Student: The site on this target, a DUF771 domain-containing protein from Mammaliicoccus, includes the only tryptophan in its sequence. The binder is an antibody Fv.

The target: MQQQLNATINIPSEFILITKVEYEQLLNNHNEGKFISLKELANHLDCSPQWLKENILFNPRYKNDLKEFVHYPSSSGEKYHIHQKRAYEYFDKHSISIFDRKNK

The starting design: VH: EVQLVQSGAEVKKPGSSVKVSCKASGGTFSYNIFSWVRQAPGQGLEWMGVIFLVLDIINYAQKFQGRVTITADESTSTAYMELSSLRSEDTAVYYCARVARIQMYFISWGQGTLVTVSS VL: NFMLTQPHSVSESPGKTVTISCTRSSGSIERTKVQWYQQRPGSAPTTVIYEDKNRPSGVPDRFSGSIDSSSNSASLTISGLKTEDEADYYCQSLDTSLFIFVFGGGTKLTVL

Structure prediction before any mutation:
Amino acid sequence: MQQQLNATINIPSEFILITKVEYEQLLNNHNEGKFISLKELANHLDCSPQWLKENILFNPRYKNDLKEFVHYPSSSGEKYHIHQKRAYEYFDKHSISIFDRKNK
Amino acid sequence: EVQLVQSGAEVKKPGSSVKVSCKASGGTFSYNIFSWVRQAPGQGLEWMGVIFLVLDIINYAQKFQGRVTITADESTSTAYMELSSLRSEDTAVYYCARVARIQMYFISWGQGTLVTVSS
Amino acid sequence: NFMLTQPHSVSESPGKTVTISCTRSSGSIERTKVQWYQQRPGSAPTTVIYEDKNRPSGVPDRFSGSIDSSSNSASLTISGLKTEDEADYYCQSLDTSLFIFVFGGGTKLTVL
Repeated sequence: MQQQLNATINIPSEFILITKVEYEQLLNNHNEGKFISLKELANHLDCSPQWLKENILFNPRYKNDLKEFVHYPSSSGEKYHIHQKRAYEYFDKHSISIFDRKNK
Repeated sequence: EVQLVQSGAEVKKPGSSVKVSCKASGGTFSYNIFSWVRQAPGQGLEWMGVIFLVLDIINYAQKFQGRVTITADESTSTAYMELSSLRSEDTAVYYCARVARIQMYFISWGQGTLVTVSS
Repeated sequence: NFMLTQPHSVSESPGKTVTISCTRSSGSIERTKVQWYQQRPGSAPTTVIYEDKNRPSGVPDRFSGSIDSSSNSASLTISGLKTEDEADYYCQSLDTSLFIFVFGGGTKLTVL
């Protein structure tokens, strides 16, 4: 049988409680750098946002890779949040194979 | 939008070399893909080579292998094409062009540089 | 590794429609995308079609691109011809296995 003690612990208003998982997620996002919009990524890739969505972001061929650094909107009016460094590295590495994608 | 401004016209003797410059302004230079295309008088467009700066990939058309060198200087935002062992048939307008990163078409072109090789 | 063949010249009257062909010598025309460039006399080329059918911003919708797999060719169609359309037109594709750019020989369009 386990004994239990109850205590009240006050958290000062300038502090918040977060789980270790949430803390590690915040550190990971901070250390990995800036997030950019769909429009910013499309401009970097020399394409329109619509072309990027139709050919890449909604293409099942790339979806598992893109989920690692693209936060897709879940509702109307919500915006894309794309990890800049990881996206630029991905598209640099895969530029030629992505170009060749439509010859299926 | 990235704009491309090329060096001025040149007159060269057979057997010499020419180095044409292409200054890029706007955007981030290191993310560009540059290609060189020439056009002899009254002739079609002839692809010479490409440099993909971020990946450090340089590729040349077989016809120009051994005579063409494509380079870039990030500090001056300038791409270069050097053609050696010039002949009269190398008289042409030389274009630099920026290649769209994913769609791989020539999205913008420099104004062209006339190189005349006179005997 | 492949060649793109265009007619040397085509002509048509203002207001009419012209089609310029671009035939691939080996491998399927659907293997990679086909681009079209317009070059007016004394000027650098400009893009009128990319990825077979797409128009860059500012290119009139009377310019259209198509692919015919049975003849292994791409086509540029210009309807409602204007005298300003008189130019040389080049098709282009990428050989992705070698990472080389291939141009067609060019077609001189005369608007009579």

How do they meet?

Tutor: That tryptophan, W51, lies on a mostly helical surface with hydrophobic L45, I96 and F99 and acidic D46 and D92. Heavy-chain CDR-H3 covers much of it, helped by loops from both chains. Numbering is sequential along each chain. Every structure and binding effect we discuss is predicted by computation, not measured.

Student: What does I to P at heavy-chain position 102 do?

Tutor: This CDR-H3 isoleucine nestles among target L45, W51, F91 and S95. The modelled interface deteriorates sharply against the reference, our best design so far, which remains the start. No reliable pose emerges. Proline probably fills the space poorly and constrains the loop's backbone.

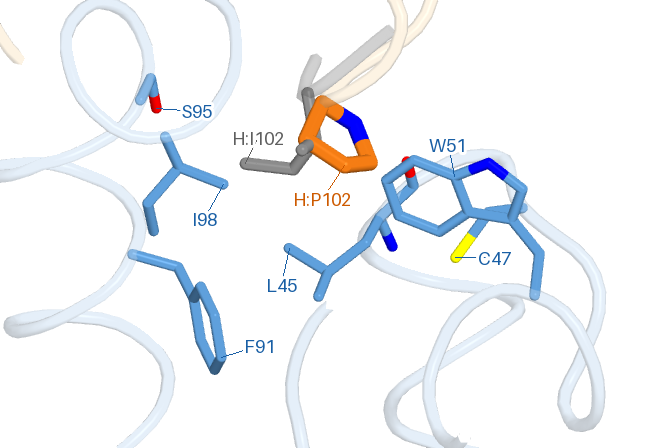
I to P at heavy-chain position 102, overlaid on the earlier pose, with the old side chain gray, the new one orange and target residues, including L45 and W51, blue. The close-ups each come from a single predicted structure, whose polar contacts are dashed; the text counts only contacts that most of the models share.

Student: And F to L at light-chain position 99?

Tutor: The phenylalanine, in CDR-L3, rests against target I96. With leucine the modelled interface is essentially unchanged, so the reference stays. Leucine also reaches I96, suggesting that this contact needs no aromatic ring.

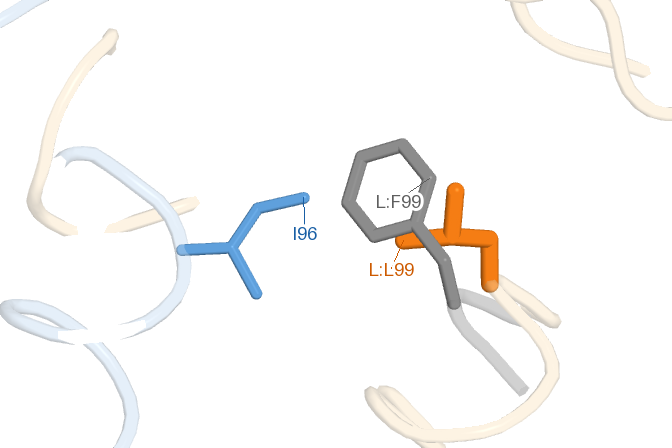
F to L at light-chain position 99, beside target I96.

Student: How about L to V at heavy-chain position 55?

Tutor: This CDR-H2 leucine only grazes target D92. The modelled interface deteriorates, and the mutation is dropped. The candidate cannot be placed with confidence, and so faint an original contact does not explain the loss.

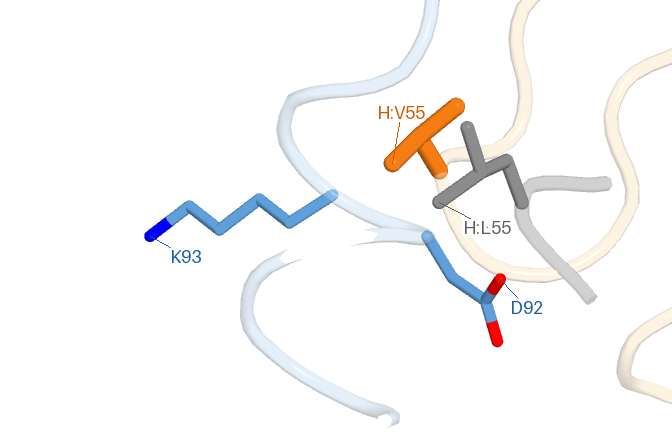
L to V at heavy-chain position 55, near target D92 and K93.

Student: What follows from M to F at heavy-chain position 104?

Tutor: The CDR-H3 methionine lies across target S95, I96 and F99. Here the modelled interface improves, and this candidate becomes the reference. Phenylalanine meets the same residues, so its broad, rigid ring probably covers the patch more snugly. Elsewhere, heavy-chain F52 eases away from target S95.

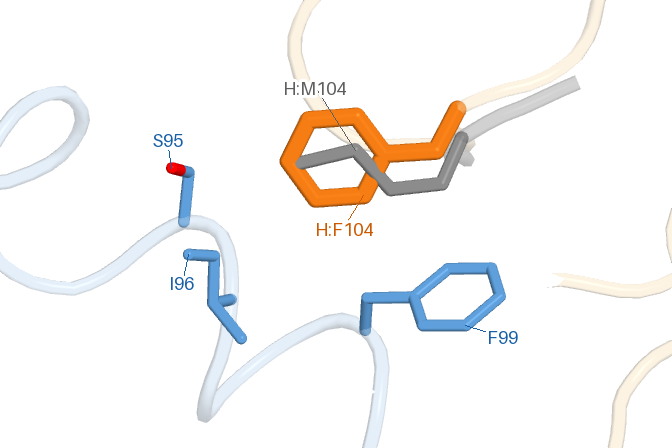
M to F at heavy-chain position 104, against target S95, I96 and F99.

Student: Take R to M at heavy-chain position 98.

Tutor: That CDR-H3 arginine forms a salt bridge with D46, in a target loop. Without it the modelled interface deteriorates badly, and the arginine is retained. There is no trustworthy pose to inspect, but neutral methionine cannot pair with the aspartate's charge, which is the likely cause.

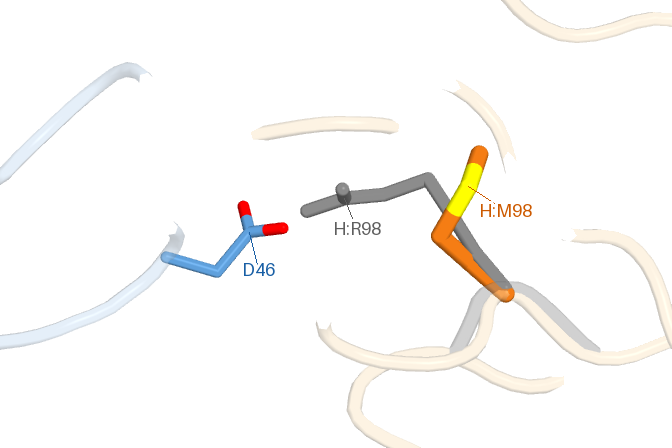
R to M at heavy-chain position 98, overlaid on the earlier pose beside target D46.

Student: What about N to F at heavy-chain position 32?

Tutor: The asparagine, in CDR-H1, has no consistent contact with the target. The modelled interface holds level, leaving the reference as it is. Phenylalanine finds no steady partner either, which may be why it matters so little.

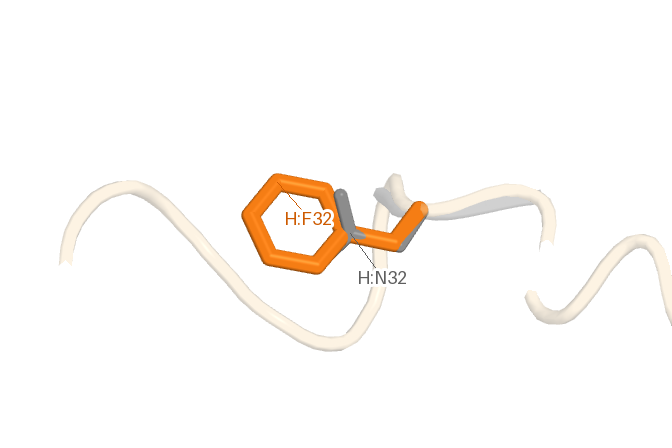
N to F at heavy-chain position 32, with no target residue close enough to draw.

Student: And F to I at heavy-chain position 104?

Tutor: The ring spans target S95, I96 and F99. With isoleucine the modelled interface deteriorates, so phenylalanine stays. Only the contact with target F99 survives, and light-chain K33 loses its own hold on that residue. The shorter, branched side chain seems unable to span the patch.

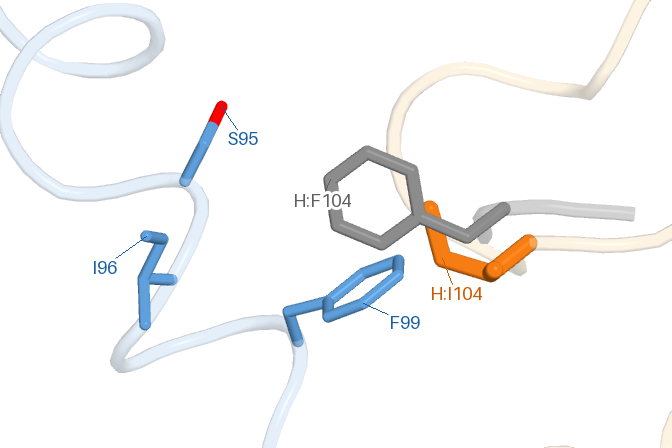
F to I at heavy-chain position 104, with target S95, I96 and F99.

Student: How does V to S at heavy-chain position 54 fare?

Tutor: This CDR-H2 valine sits against target D92. The modelled interface improves, and serine joins the reference. It makes a hydrogen bond to D92, and a carboxylate plausibly prefers a hydroxyl neighbour to valine's methyl groups.

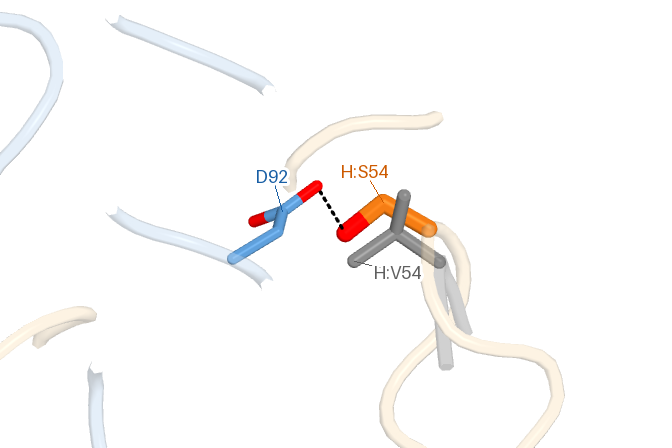
V to S at heavy-chain position 54, next to target D92.

Student: What happens with R to Q at light-chain position 31?

Tutor: The CDR-L1 arginine is close to target K102, another positive charge. The modelled interface deteriorates steeply, and the reference keeps arginine. Glutamine merely brushes K102. Removing a repulsion might be expected to help, so the contacts leave this result unexplained.

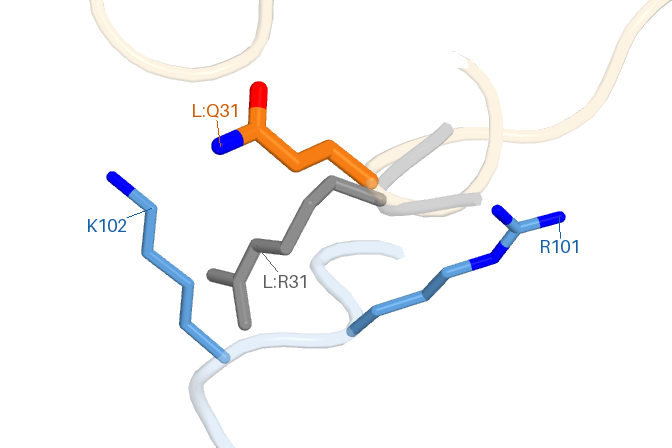
R to Q at light-chain position 31, near target R101 and K102, with the old binder overlaid on the new pose.

Student: Consider I to T at heavy-chain position 102.

Tutor: In the current reference, isoleucine touches target W51, S95 and I98. Threonine makes the modelled interface deteriorate greatly and is set aside. It contacts target L45 and W51 and hydrogen-bonds to the L45 backbone, but no longer reaches S95 or I98. The new bond apparently cannot make up for lost hydrophobic bulk.

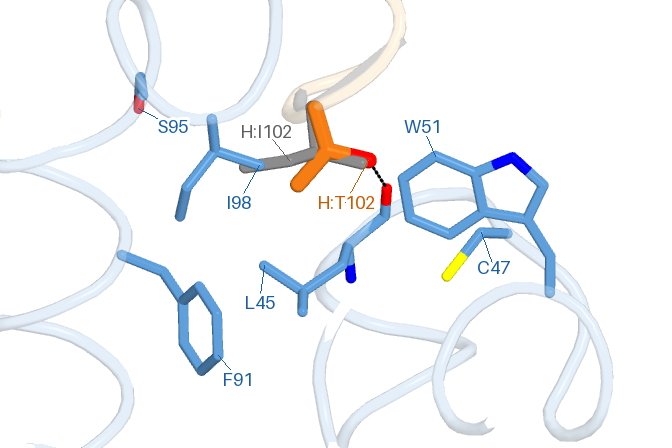
I to T at heavy-chain position 102, among target L45, W51, S95 and I98.

Student: What comes of F to K at heavy-chain position 52?

Tutor: This CDR-H2 phenylalanine just skims target D92 and S95. The modelled interface improves, giving a new reference. Lysine forms a salt bridge with D92 and a hydrogen bond to its backbone. Heavy-chain R101 gives up its own bridge to D92 and gains a bond to the backbone of target H44. The likely benefit is that an underused ring gives way to a complementary charge.

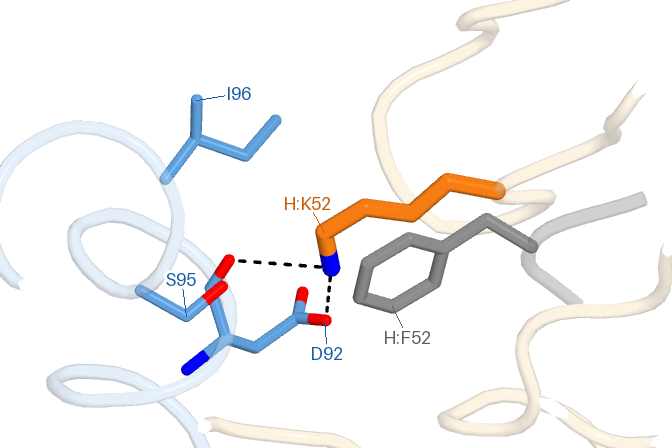
F to K at heavy-chain position 52, with target D92, S95 and I96.

Student: And Y to R at heavy-chain position 31?

Tutor: The CDR-H1 tyrosine leans on target H44, Y88 and D92. The modelled interface is much the same, so tyrosine remains. Arginine keeps those contacts and adds a salt bridge to D92, but heavy-chain K52 loses its bridge and heavy-chain S54 its hydrogen bond there. They may be competing for one carboxylate.

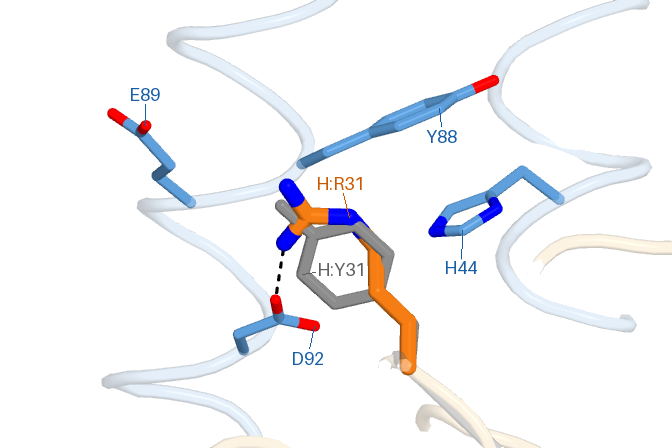
Y to R at heavy-chain position 31, near target H44, Y88, E89 and D92.

Student: What does S to T at heavy-chain position 54 do?

Tutor: Serine hydrogen-bonds to target D92. The modelled interface neither improves nor deteriorates appreciably, and the reference stands. Threonine makes the same bond. Since it resembles valine in shape, the hydroxyl probably matters more here than size.

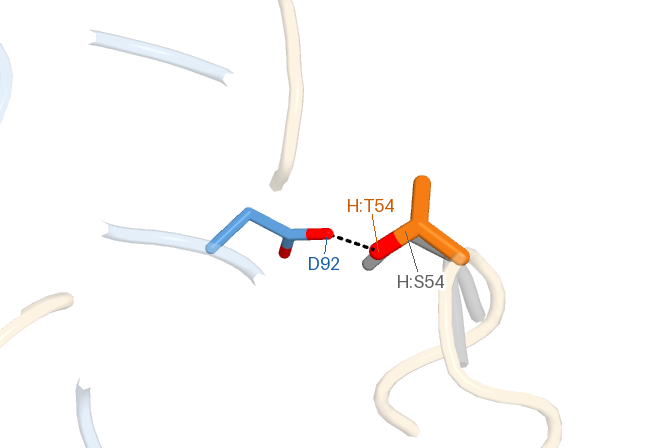
S to T at heavy-chain position 54, beside target D92.

Student: How about L to D at heavy-chain position 55?

Tutor: The leucine now lies against target K93. This candidate leaves the modelled interface about where it was and is not carried forward. Aspartate sits near the like charge of target D92, while heavy-chain R101 gains a salt bridge to target D46. Such shifts may cancel, though the contacts do not show why aspartate is tolerated when valine, in an earlier reference, is not.

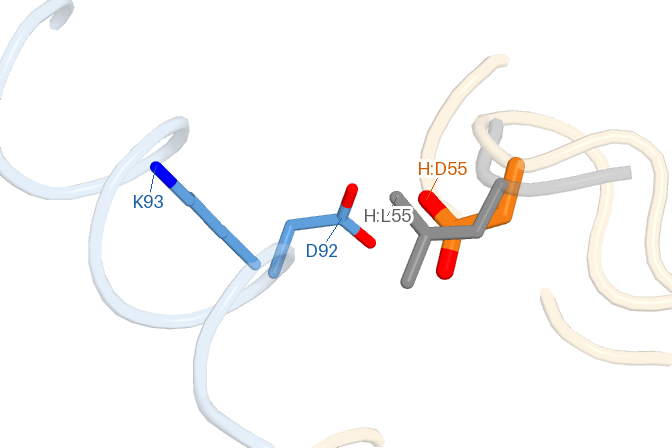
L to D at heavy-chain position 55, near target D92 and K93.

Student: And F to N at heavy-chain position 104?

Tutor: Phenylalanine still covers target S95, I96 and F99. The modelled interface deteriorates, and the ring is kept. Asparagine, like isoleucine, reaches only F99 on the target, and is presumably too small and polar for this patch.

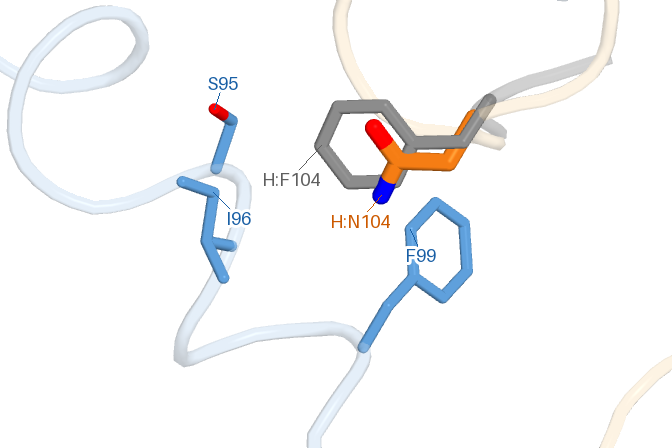
F to N at heavy-chain position 104, with target S95, I96 and F99.

Student: Which design ranks highest overall?

Tutor: The one with three heavy-chain mutations: M to F at position 104, V to S at position 54 and F to K at position 52. Its modelled interface improves greatly over the start and is predicted with confidence.

Its sequence: VH: EVQLVQSGAEVKKPGSSVKVSCKASGGTFSYNIFSWVRQAPGQGLEWMGVIKLSLDIINYAQKFQGRVTITADESTSTAYMELSSLRSEDTAVYYCARVARIQFYFISWGQGTLVTVSS VL: NFMLTQPHSVSESPGKTVTISCTRSSGSIERTKVQWYQQRPGSAPTTVIYEDKNRPSGVPDRFSGSIDSSSNSASLTISGLKTEDEADYYCQSLDTSLFIFVFGGGTKLTVL

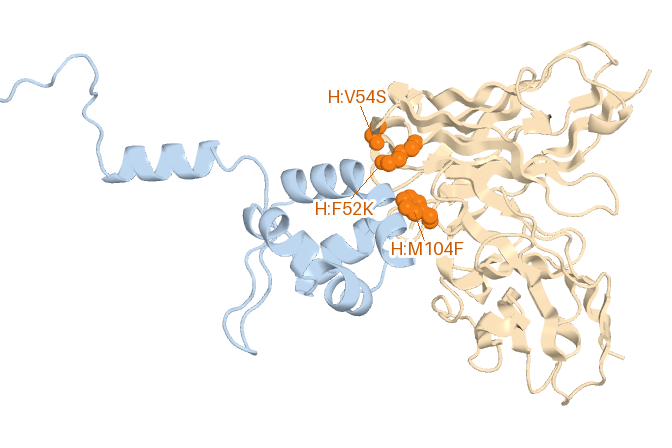
The whole final complex, with the target pale blue, the binder pale orange and side chains that differ from the start as orange spheres.

Student: So what does this target want from a binder?

Tutor: In heavy-chain CDR-H3, the predictions favor hydrophobic I102 beside target W51, aromatic F104 across target S95, I96 and F99, and positively charged R98 paired with target D46. Facing target D92, they favor lysine at heavy-chain position 52 and serine or threonine at heavy-chain position 54. They also favor keeping light-chain R31 and avoiding valine at heavy-chain position 55, both for unclear reasons. Elsewhere in the heavy chain, they argue against proline or threonine at 102, shorter side chains at 104 and losing the charge at 98, and they show no gain from offering target D92 another positive partner at position 31.